The target was an MPN domain-containing protein from Alphaproteobacteria.

Target sequence: MKIEVSSNVVSMLLGEAQAAYPSECCGILLGTGARIVEARAARNVHDAPEQHFEIDPQALVDAHRAARQGGLQVLGYYHSHPNGLARPSSTDRAQAARDGSVWAIITADRITLWRSGDAGFEALPYEVAPR

Starting nanobody, numbered sequentially like the target: EVQLVESGGGTVQPGGSLRLSCEVSGTGFSIIGMGWDRQAPGKQRELVATILASGSTTYADSVKGRFAISRDKDKNTVYLEMNNLKPEDTAVYYCDVLVRYPGRSLPDLSWGQGTQVTVSS

The two are predicted to dock like this:
């Protein structure tokens, strides 16, 4: 089943990546089932933010507690690659988990999606929904 | 598997104090953050306090200055010191923990069965 990404999420992600350059932006993808309807920005708390990212743990706690209270579900994460690599880096692949989470990689002009499945990161086709 | 056991609840008069404890047990995970939420009769569950692995804390506005969250890193135990208790603090208080298991990218939130706090004259 294809993933849908709301058009406002696409615009937000591209804008955030531009604003954070040359640092990596990062955050949390929220939605229901196969539909990503919100991206929630988080501080990149990594010591070397131009080459790496670490999502602020407060944002992780907040998103998961909100989902428990009936809010949107955490579907995965995003981060930007200022170097233009439109696929998971070697570091991203080293942390791959077989949990089905969605990862969005943002470069200057595109967003690619990946599923962290049993075979590692697999490219994930998606459609942009108007809302 | 993560298990949480809350204790320290009870009945107190307005202005009184209680100290809640929550012991997190189990193996094979790392803790991202711990905290307390509460649910009063007929109301939605609400966040009370959070403490991150770093020691950073946050509080709901309704409890700032009266409640203090703390953690014993050696025991994986979180505490909630509740002072100047008011009738509106009456609720079931739930400890929760956000953990990360090796081989998973998404963390899991777990919570206990809750402990009753009653503030009544």
């Amino acid at each position: 089943m294809k993933i849908e990404v709301s058009s406002n999420v696409v615009s937000m992600l591209l804008g955030e990546a531009q604003a954070a350059y040359p640092s990596e932006c990062c955050g949390i993808l929220l939605g229901t089932g196969a539909r990503i309807v919100e991206a929630r920005a988080a501080r990149n708390v990594h010591d070397a933010p131009e080459q790496h990212f670490e999502i602020d743990p407060q944002a992780l706690v907040d998103a998961h507690r909100a989902a428990r209270q009936g809010g949107l579900q955490v579907l995965g994460y995003y981060h930007s690659h200022p170097n233009g690599l439109a696929r998971p880096s070697s570091t991203d692949r080293a942390q791959a988990a077989r949990d089905g989470s969605v990862w969005a990689i943002i470069t200057a002009d595109r967003i690619t999606l990946w599923r962290s499945g049993d075979a590692g990161f697999e490219a994930l086709p998606y459609e942009v929904a108007p809302r | 598997e993560v298990q949480l056991v809350e204790s320290g609840g009870g009945t107190v008069q307005p202005g009184g104090s209680l100290r809640l404890s929550c012991e997190v047990s189990g193996t094979g995970f790392s803790i991202i953050g711990m905290g307390w939420d509460r649910q009063a009769p007929g109301k939605q569950r609400e966040l009370v306090a959070t403490i991150l692995a770093s020691g950073s804390t946050t509080y709901a506005d309704s409890v700032k200055g009266r409640f203090a969250i703390s953690r014993d890193k050696d025991k994986n135990t979180v505490y909630l010191e509740m002072n100047n208790l008011k009738p509106e603090d009456t609720a079931v208080y739930y400890c929760d923990v956000l953990v990360r298991y090796p081989g998973r990218s998404l963390p899991d939130l777990s919570w206990g069965q809750g402990t009753q706090v009653t503030v009544s004259s």

Every structure and every change in binding described here was predicted, not measured.

Round 1 changed the nanobody's G to W at position 35, D to W at 96 and L to N at 106. G35 had only grazed the target's R65, whereas framework-adjacent D96 formed salt bridges with R65 and R68. L106, in CDR3, lay against the target's Y77 and S101 and hydrogen-bonded through its backbone to D99. With these mutations installed, the design was predicted to be an inferior binder, and the starting sequence remained the baseline. No reliable pose emerged. Losing the charge that faced the arginines may have hurt, though any of the three could have been responsible.

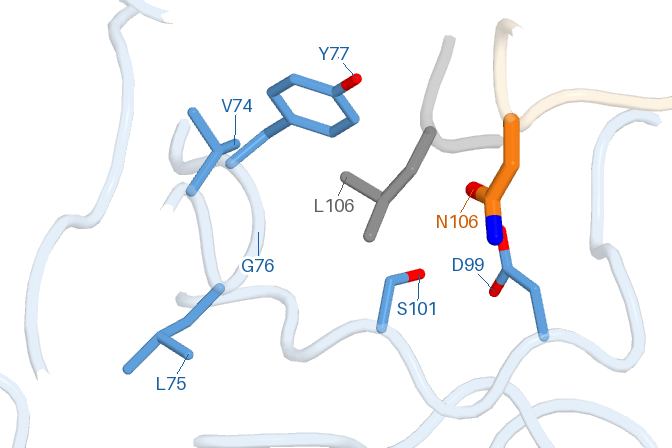
L to N at 106, overlaid on the earlier pose near target Y77, D99 and S101, with the old side chain gray, the new one orange and target residues blue. Throughout, dashed lines are the polar contacts of just the one model drawn; the text follows the consensus of the predictions, so the two can differ.

Round 2 changed P to M at position 107, where the CDR3 proline rested on the target's H64. With this mutation, predicted binding improved, and it became the baseline. M107 kept H64 and also reached L60, suggesting that a longer, flexible hydrophobic side chain covered this helix better. The binder's G103 gained a backbone hydrogen bond with the target's R98, although its W36 and S105 gave up some hydrogen bonds.

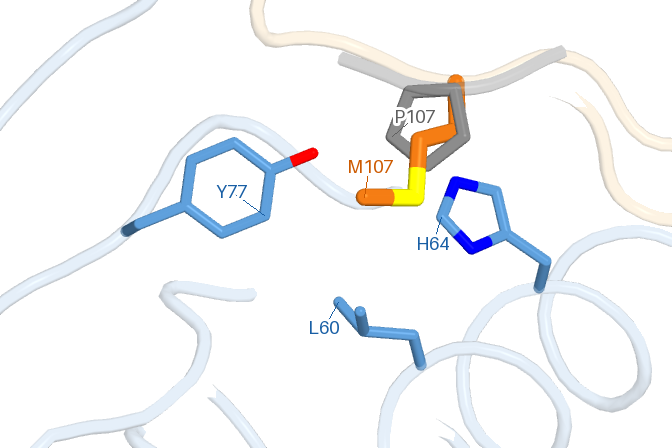
P to M at 107, with target L60, H64 and Y77.

Round 3 changed S to D at position 56, R to K at 104 and M to W at 107. S56 in CDR2 had no lasting contact, R104 leaned on the target's D99, and M107 covered L60 and H64. Relative to the baseline, the trio made a poorer predicted binder and was dropped. D56 remained out of contact, K104 merely brushed Q95 and A96, and W107 lay against L60 and Y77. CDR3 traded its hydrogen bonds to R98 and Y77 for one to Q95, perhaps an unfavorable exchange with this loop sequence.

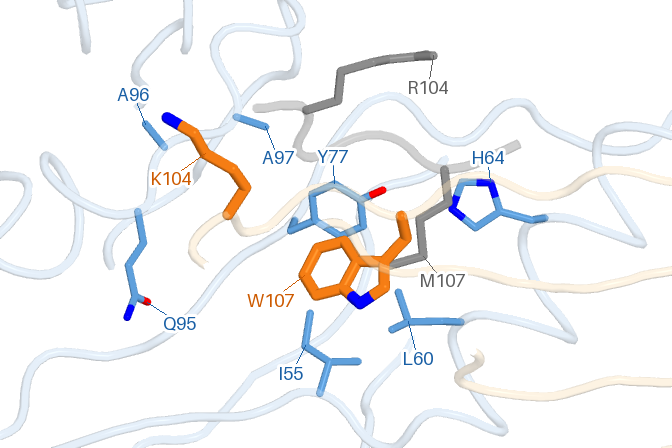
M to W at 107 and R to K at 104, with target L60, H64, Y77 and Q95.

Round 4 changed I to M at position 32, L to I at 52 and T to I at 58. I32 in CDR1 touched the target's P57. In CDR2, L52 touched P57 and Q58, and T58 hydrogen-bonded to the target's Q58. With these installed, the design was predicted to be a far inferior binder, and it had no dependable pose. Isoleucine cannot replace threonine's hydroxyl, and the other swaps may have spoiled the fit around P57.

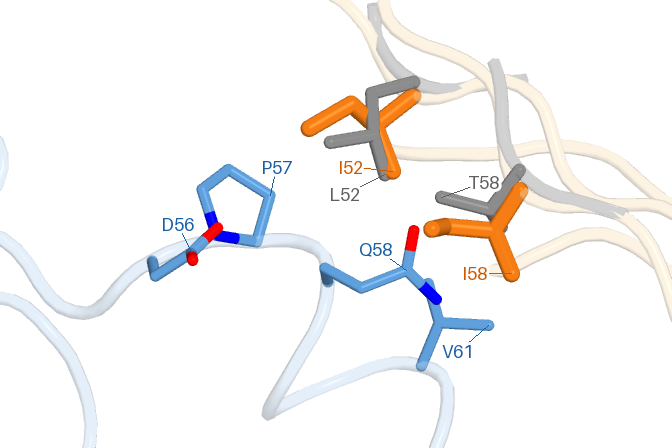
L to I at 52 and T to I at 58, overlaid on the earlier pose near target P57, Q58 and V61.

Round 5 changed I to V at position 32, G to S at 103 and L to F at 106. I32 met the target's P57, G103 paired backbones with R98, and L106 sat against Y77 and S101. With these mutations, predicted binding weakened sharply, and the binder could not be placed with confidence. Serine may have restricted a turn that glycine allowed, but its effect could not be separated from the others.

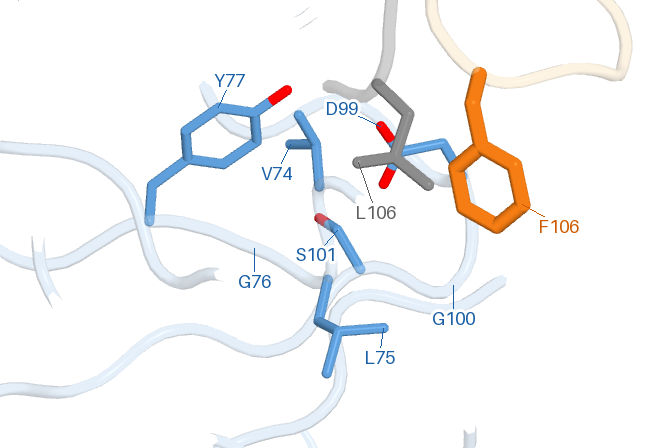
L to F at 106, with target Y77, D99 and S101.

Round 6 changed G to A at position 33, L to I at 98 and L to I at 106. G33 skimmed the target's V61, L98 nestled among L60, V61 and H64, and L106 still lay by Y77. Relative to the baseline, these made a much poorer predicted binder, with no trustworthy pose. Isoleucine branches closer to the backbone than leucine does, so shape may have mattered even where hydrophobicity was preserved.

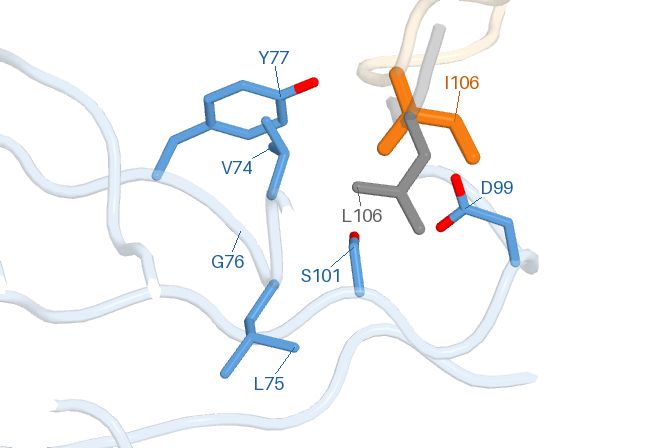
L to I at 106, overlaid on the earlier pose near target Y77, D99 and S101.

Round 7 changed only L to R at position 106, replacing the leucine beside the target's Y77, S101 and D99. With arginine installed, the design was predicted to be a far inferior binder and lacked a convincing pose. The nearby acidic D99 was apparently not enough to accommodate a long, charged side chain while the loop sat against Y77.

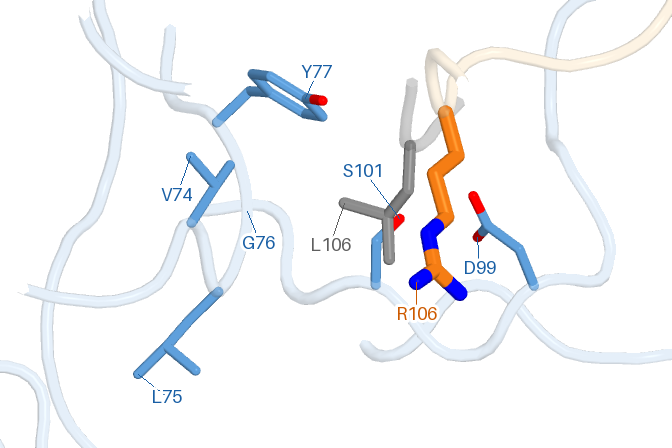
L to R at 106, with target Y77, D99 and S101.

Round 8 changed L to W at position 106, at the same contact with the target's Y77 and S101. With tryptophan, predicted binding fell steeply, again leaving no reliable pose. Added hydrophobic bulk did not help, which suggested that this arrangement of CDR3 relied on leucine's particular shape. The round 2 design remained the baseline.

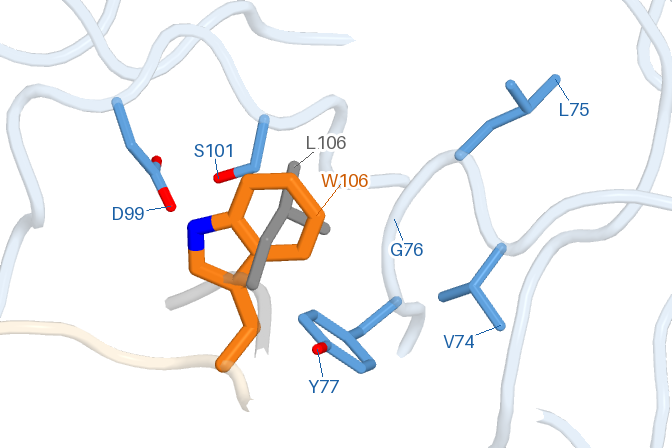
L to W at 106, overlaid on the earlier pose near target Y77, D99 and S101.

Round 9 changed R to K at position 104, S to N at 105 and M to W at 107. R104 touched the target's D99, and M107 touched L60 and H64. S105 rested on Y77 and W103, with backbone hydrogen bonds to Y77 and D99. Relative to the baseline, the combination made a much better predicted binder, and all three mutations were carried forward.

K104 hydrogen-bonded to the backbone of the target's A94, N105 bonded to Q95 through both backbone and side chain, and W107 settled against L60, Y77 and W103. The binder's L106 left Y77, while its framework picked up contacts with Q69. Round 3 had shared K104 and W107, but with D56 and without N105. A plausible reading is that asparagine's amide secured a loop arrangement in which the large indole fitted well, although the absence of D56 could also have mattered.

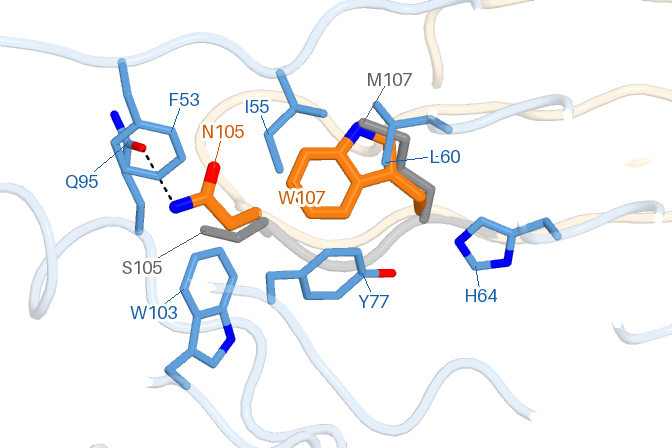
S to N at 105 and M to W at 107, with the old binder overlaid on the new pose near target L60, Y77, Q95 and W103.

Round 10 changed D to H at position 96, where the aspartate formed a salt bridge with the target's R65. With histidine installed, the design was predicted to be a far inferior binder, and no credible pose was found. Histidine is larger and carries no negative charge, so this single change pointed to the value of a compact acid facing R65.

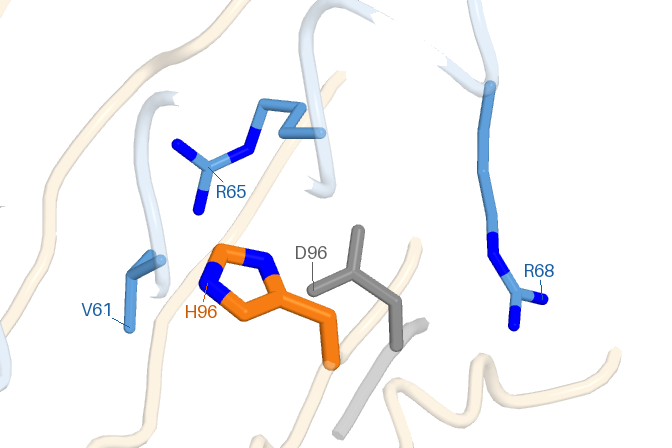
D to H at 96, with target V61, R65 and R68.

Round 11 changed R to H at position 100, a CDR3 residue in only glancing contact with the target's Q95. With this mutation, predicted binding weakened greatly. H100 made no persistent contact, and elsewhere the binder's D37 and L47 lost hold of the target's Q69. The arginine's own slight contact did not explain so large an effect; it may have supported the loop's shape.

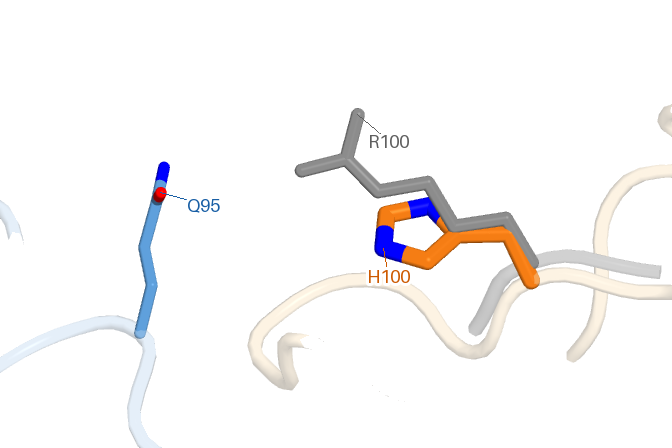
R to H at 100, with target Q95.

Round 12 changed I to F at position 32, L to S at 98 and N to Q at 105. I32 touched the target's P57, L98 covered L60, V61 and H64, and N105 hydrogen-bonded to Q95 beside W103. Relative to the baseline, these made a far poorer predicted binder whose pose was uncertain. Serine would leave a hydrophobic patch uncovered, and glutamine's extra length could misplace the amide, though neither was tested alone.

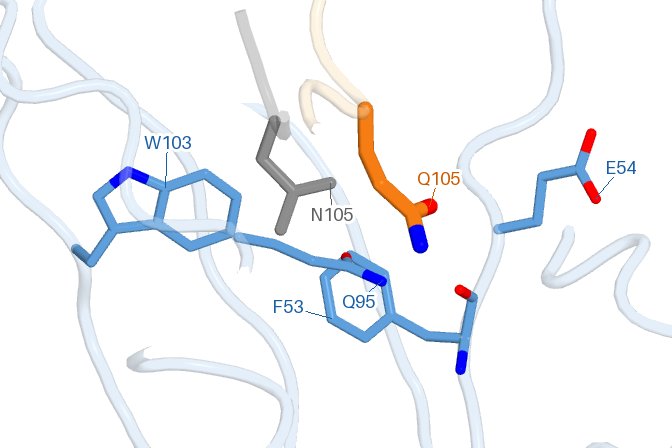
N to Q at 105, overlaid on the earlier pose near target F53, Q95 and W103.

Round 13 changed L to F at position 52, D to Y at 96 and L to Y at 106. L52 lay on the target's Q58 and V61, D96 paired with R65, and L106 now rested on A97 and D99. With these aromatics installed, the design was predicted to be a much inferior binder. F52 kept only Q58, Y96 touched V61, and Y106 retained the leucine's partners. The binder's D37 formed a salt bridge with R65 but lost Q69. As in round 10, removing the acid at 96 was a likely contributor.

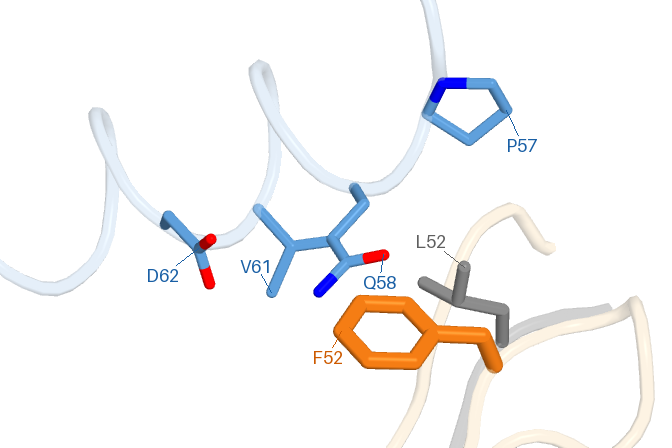
L to F at 52, with target P57, Q58 and V61.

Round 14 changed K back to R at position 104, where lysine touched the target's Q95 and hydrogen-bonded to the backbone of A94. With arginine, predicted binding held about steady, and the baseline kept its lysine. R104 bonded to the backbone of A97 instead, suggesting that either long, basic side chain could find a partner along this stretch.

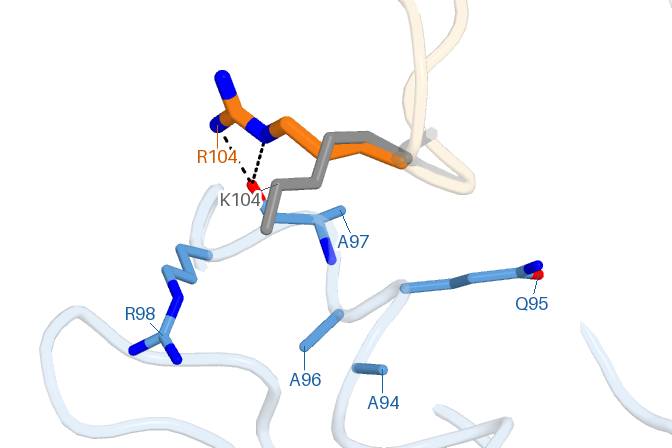
K to R at 104, with target A94, Q95 and A97.

Round 15 changed L to I at position 109, a CDR3 residue spanning the target's H64, R65 and R68. Relative to the baseline, the swap made a much poorer predicted binder. I109 kept H64 and R65 but no longer reached R68, and the binder's L52 slipped off V61. Leucine's more distant branch point probably suited the helix surface better.

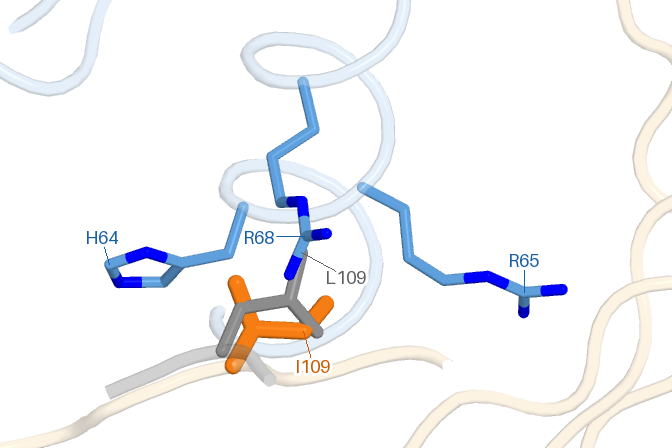
L to I at 109, with target H64, R65 and R68.

Round 16 changed T to S at position 58, L to R at 98 and N to S at 105. T58 by now hardly met the target's Q58, while L98 covered L60, V61 and H64, and N105 held Q95. With these installed, the design was predicted to be a far inferior binder, without a dependable pose. Placing a positive charge on a hydrophobic patch near R65 could have been costly, as could losing the amide at 105.

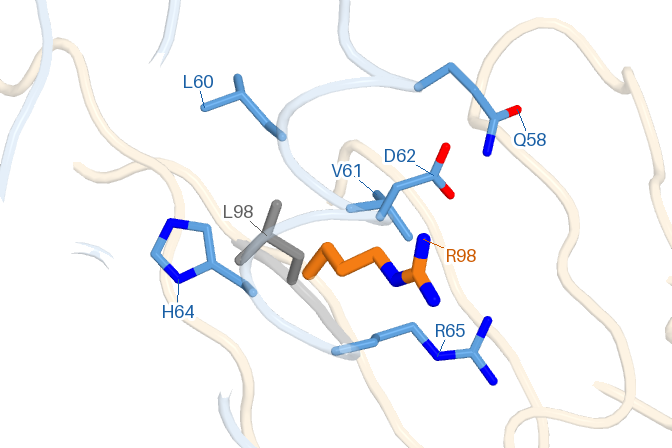
L to R at 98, overlaid on the earlier pose near target L60, V61, H64 and R65.

Round 17 changed W to P at position 107, restoring the starting residue where tryptophan lay against the target's L60, Y77 and W103. With proline, predicted binding dropped sharply and no reliable pose remained. The rearranged loop seemed to depend on the indole, whose broad surface a small, rigid proline could not replace.

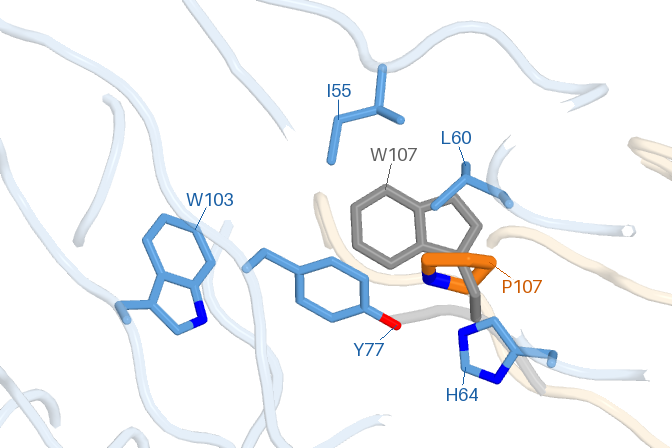
W to P at 107, with target L60, Y77 and W103.

Round 18 changed Y to F at position 101, P to R at 102 and L to R at 106. The first two CDR3 residues had no lasting target contact, and L106 rested on the target's A97 and D99. Relative to the baseline, these mutations made a better predicted binder and were kept. F101 and R102 stayed out of steady contact, R106 retained A97 and D99, and K104 lost its hydrogen bond to A94.

These contacts did not explain the gain, and no single mutation could be credited. Arginine near D99 might be electrostatically favorable, but no salt bridge appeared. Its acceptance here, unlike in round 7, may have reflected position 106 having moved away from Y77.

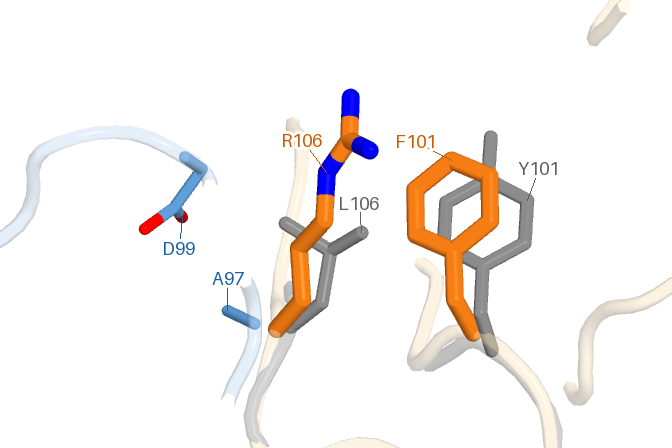
L to R at 106 and Y to F at 101, with target A97 and D99.

The round 18 design was the best overall, with a confidently modelled interface and much better predicted binding than the start. It carried F101, R102, K104, N105, R106 and W107, all in CDR3.

Final sequence: EVQLVESGGGTVQPGGSLRLSCEVSGTGFSIIGMGWDRQAPGKQRELVATILASGSTTYADSVKGRFAISRDKDKNTVYLEMNNLKPEDTAVYYCDVLVRFRGKNRWDLSWGQGTQVTVSS

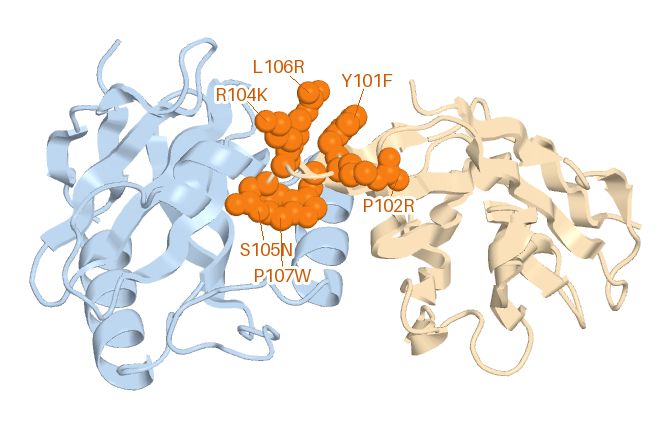
The final complex, with the target pale blue, the binder pale orange and side chains that differ from the start as orange spheres.

For this target, the predictions favor a binder that covers the helical surface from P57 to Q69 and reaches across to Y77, Q95 and W103. Along the helix, they favor an aspartate at binder position 96 facing R65, and a leucine at 109 spanning H64, R65 and R68. The binder's L98 on L60, V61 and H64, its I32 on P57 and its L52 on Q58 also look worth keeping, though they were only changed in combinations.

Further along CDR3, the predictions favor tryptophan at 107 against L60, Y77 and W103, together with asparagine at 105 bonding to Q95. Position 104 accepts lysine or arginine, while the choice at 106 appears to depend on how the loop sits. They disfavor removing the acid at 96, putting isoleucine at 109, returning to proline at 107, and replacing the binder's R100 with histidine, even though that arginine has little contact with the target.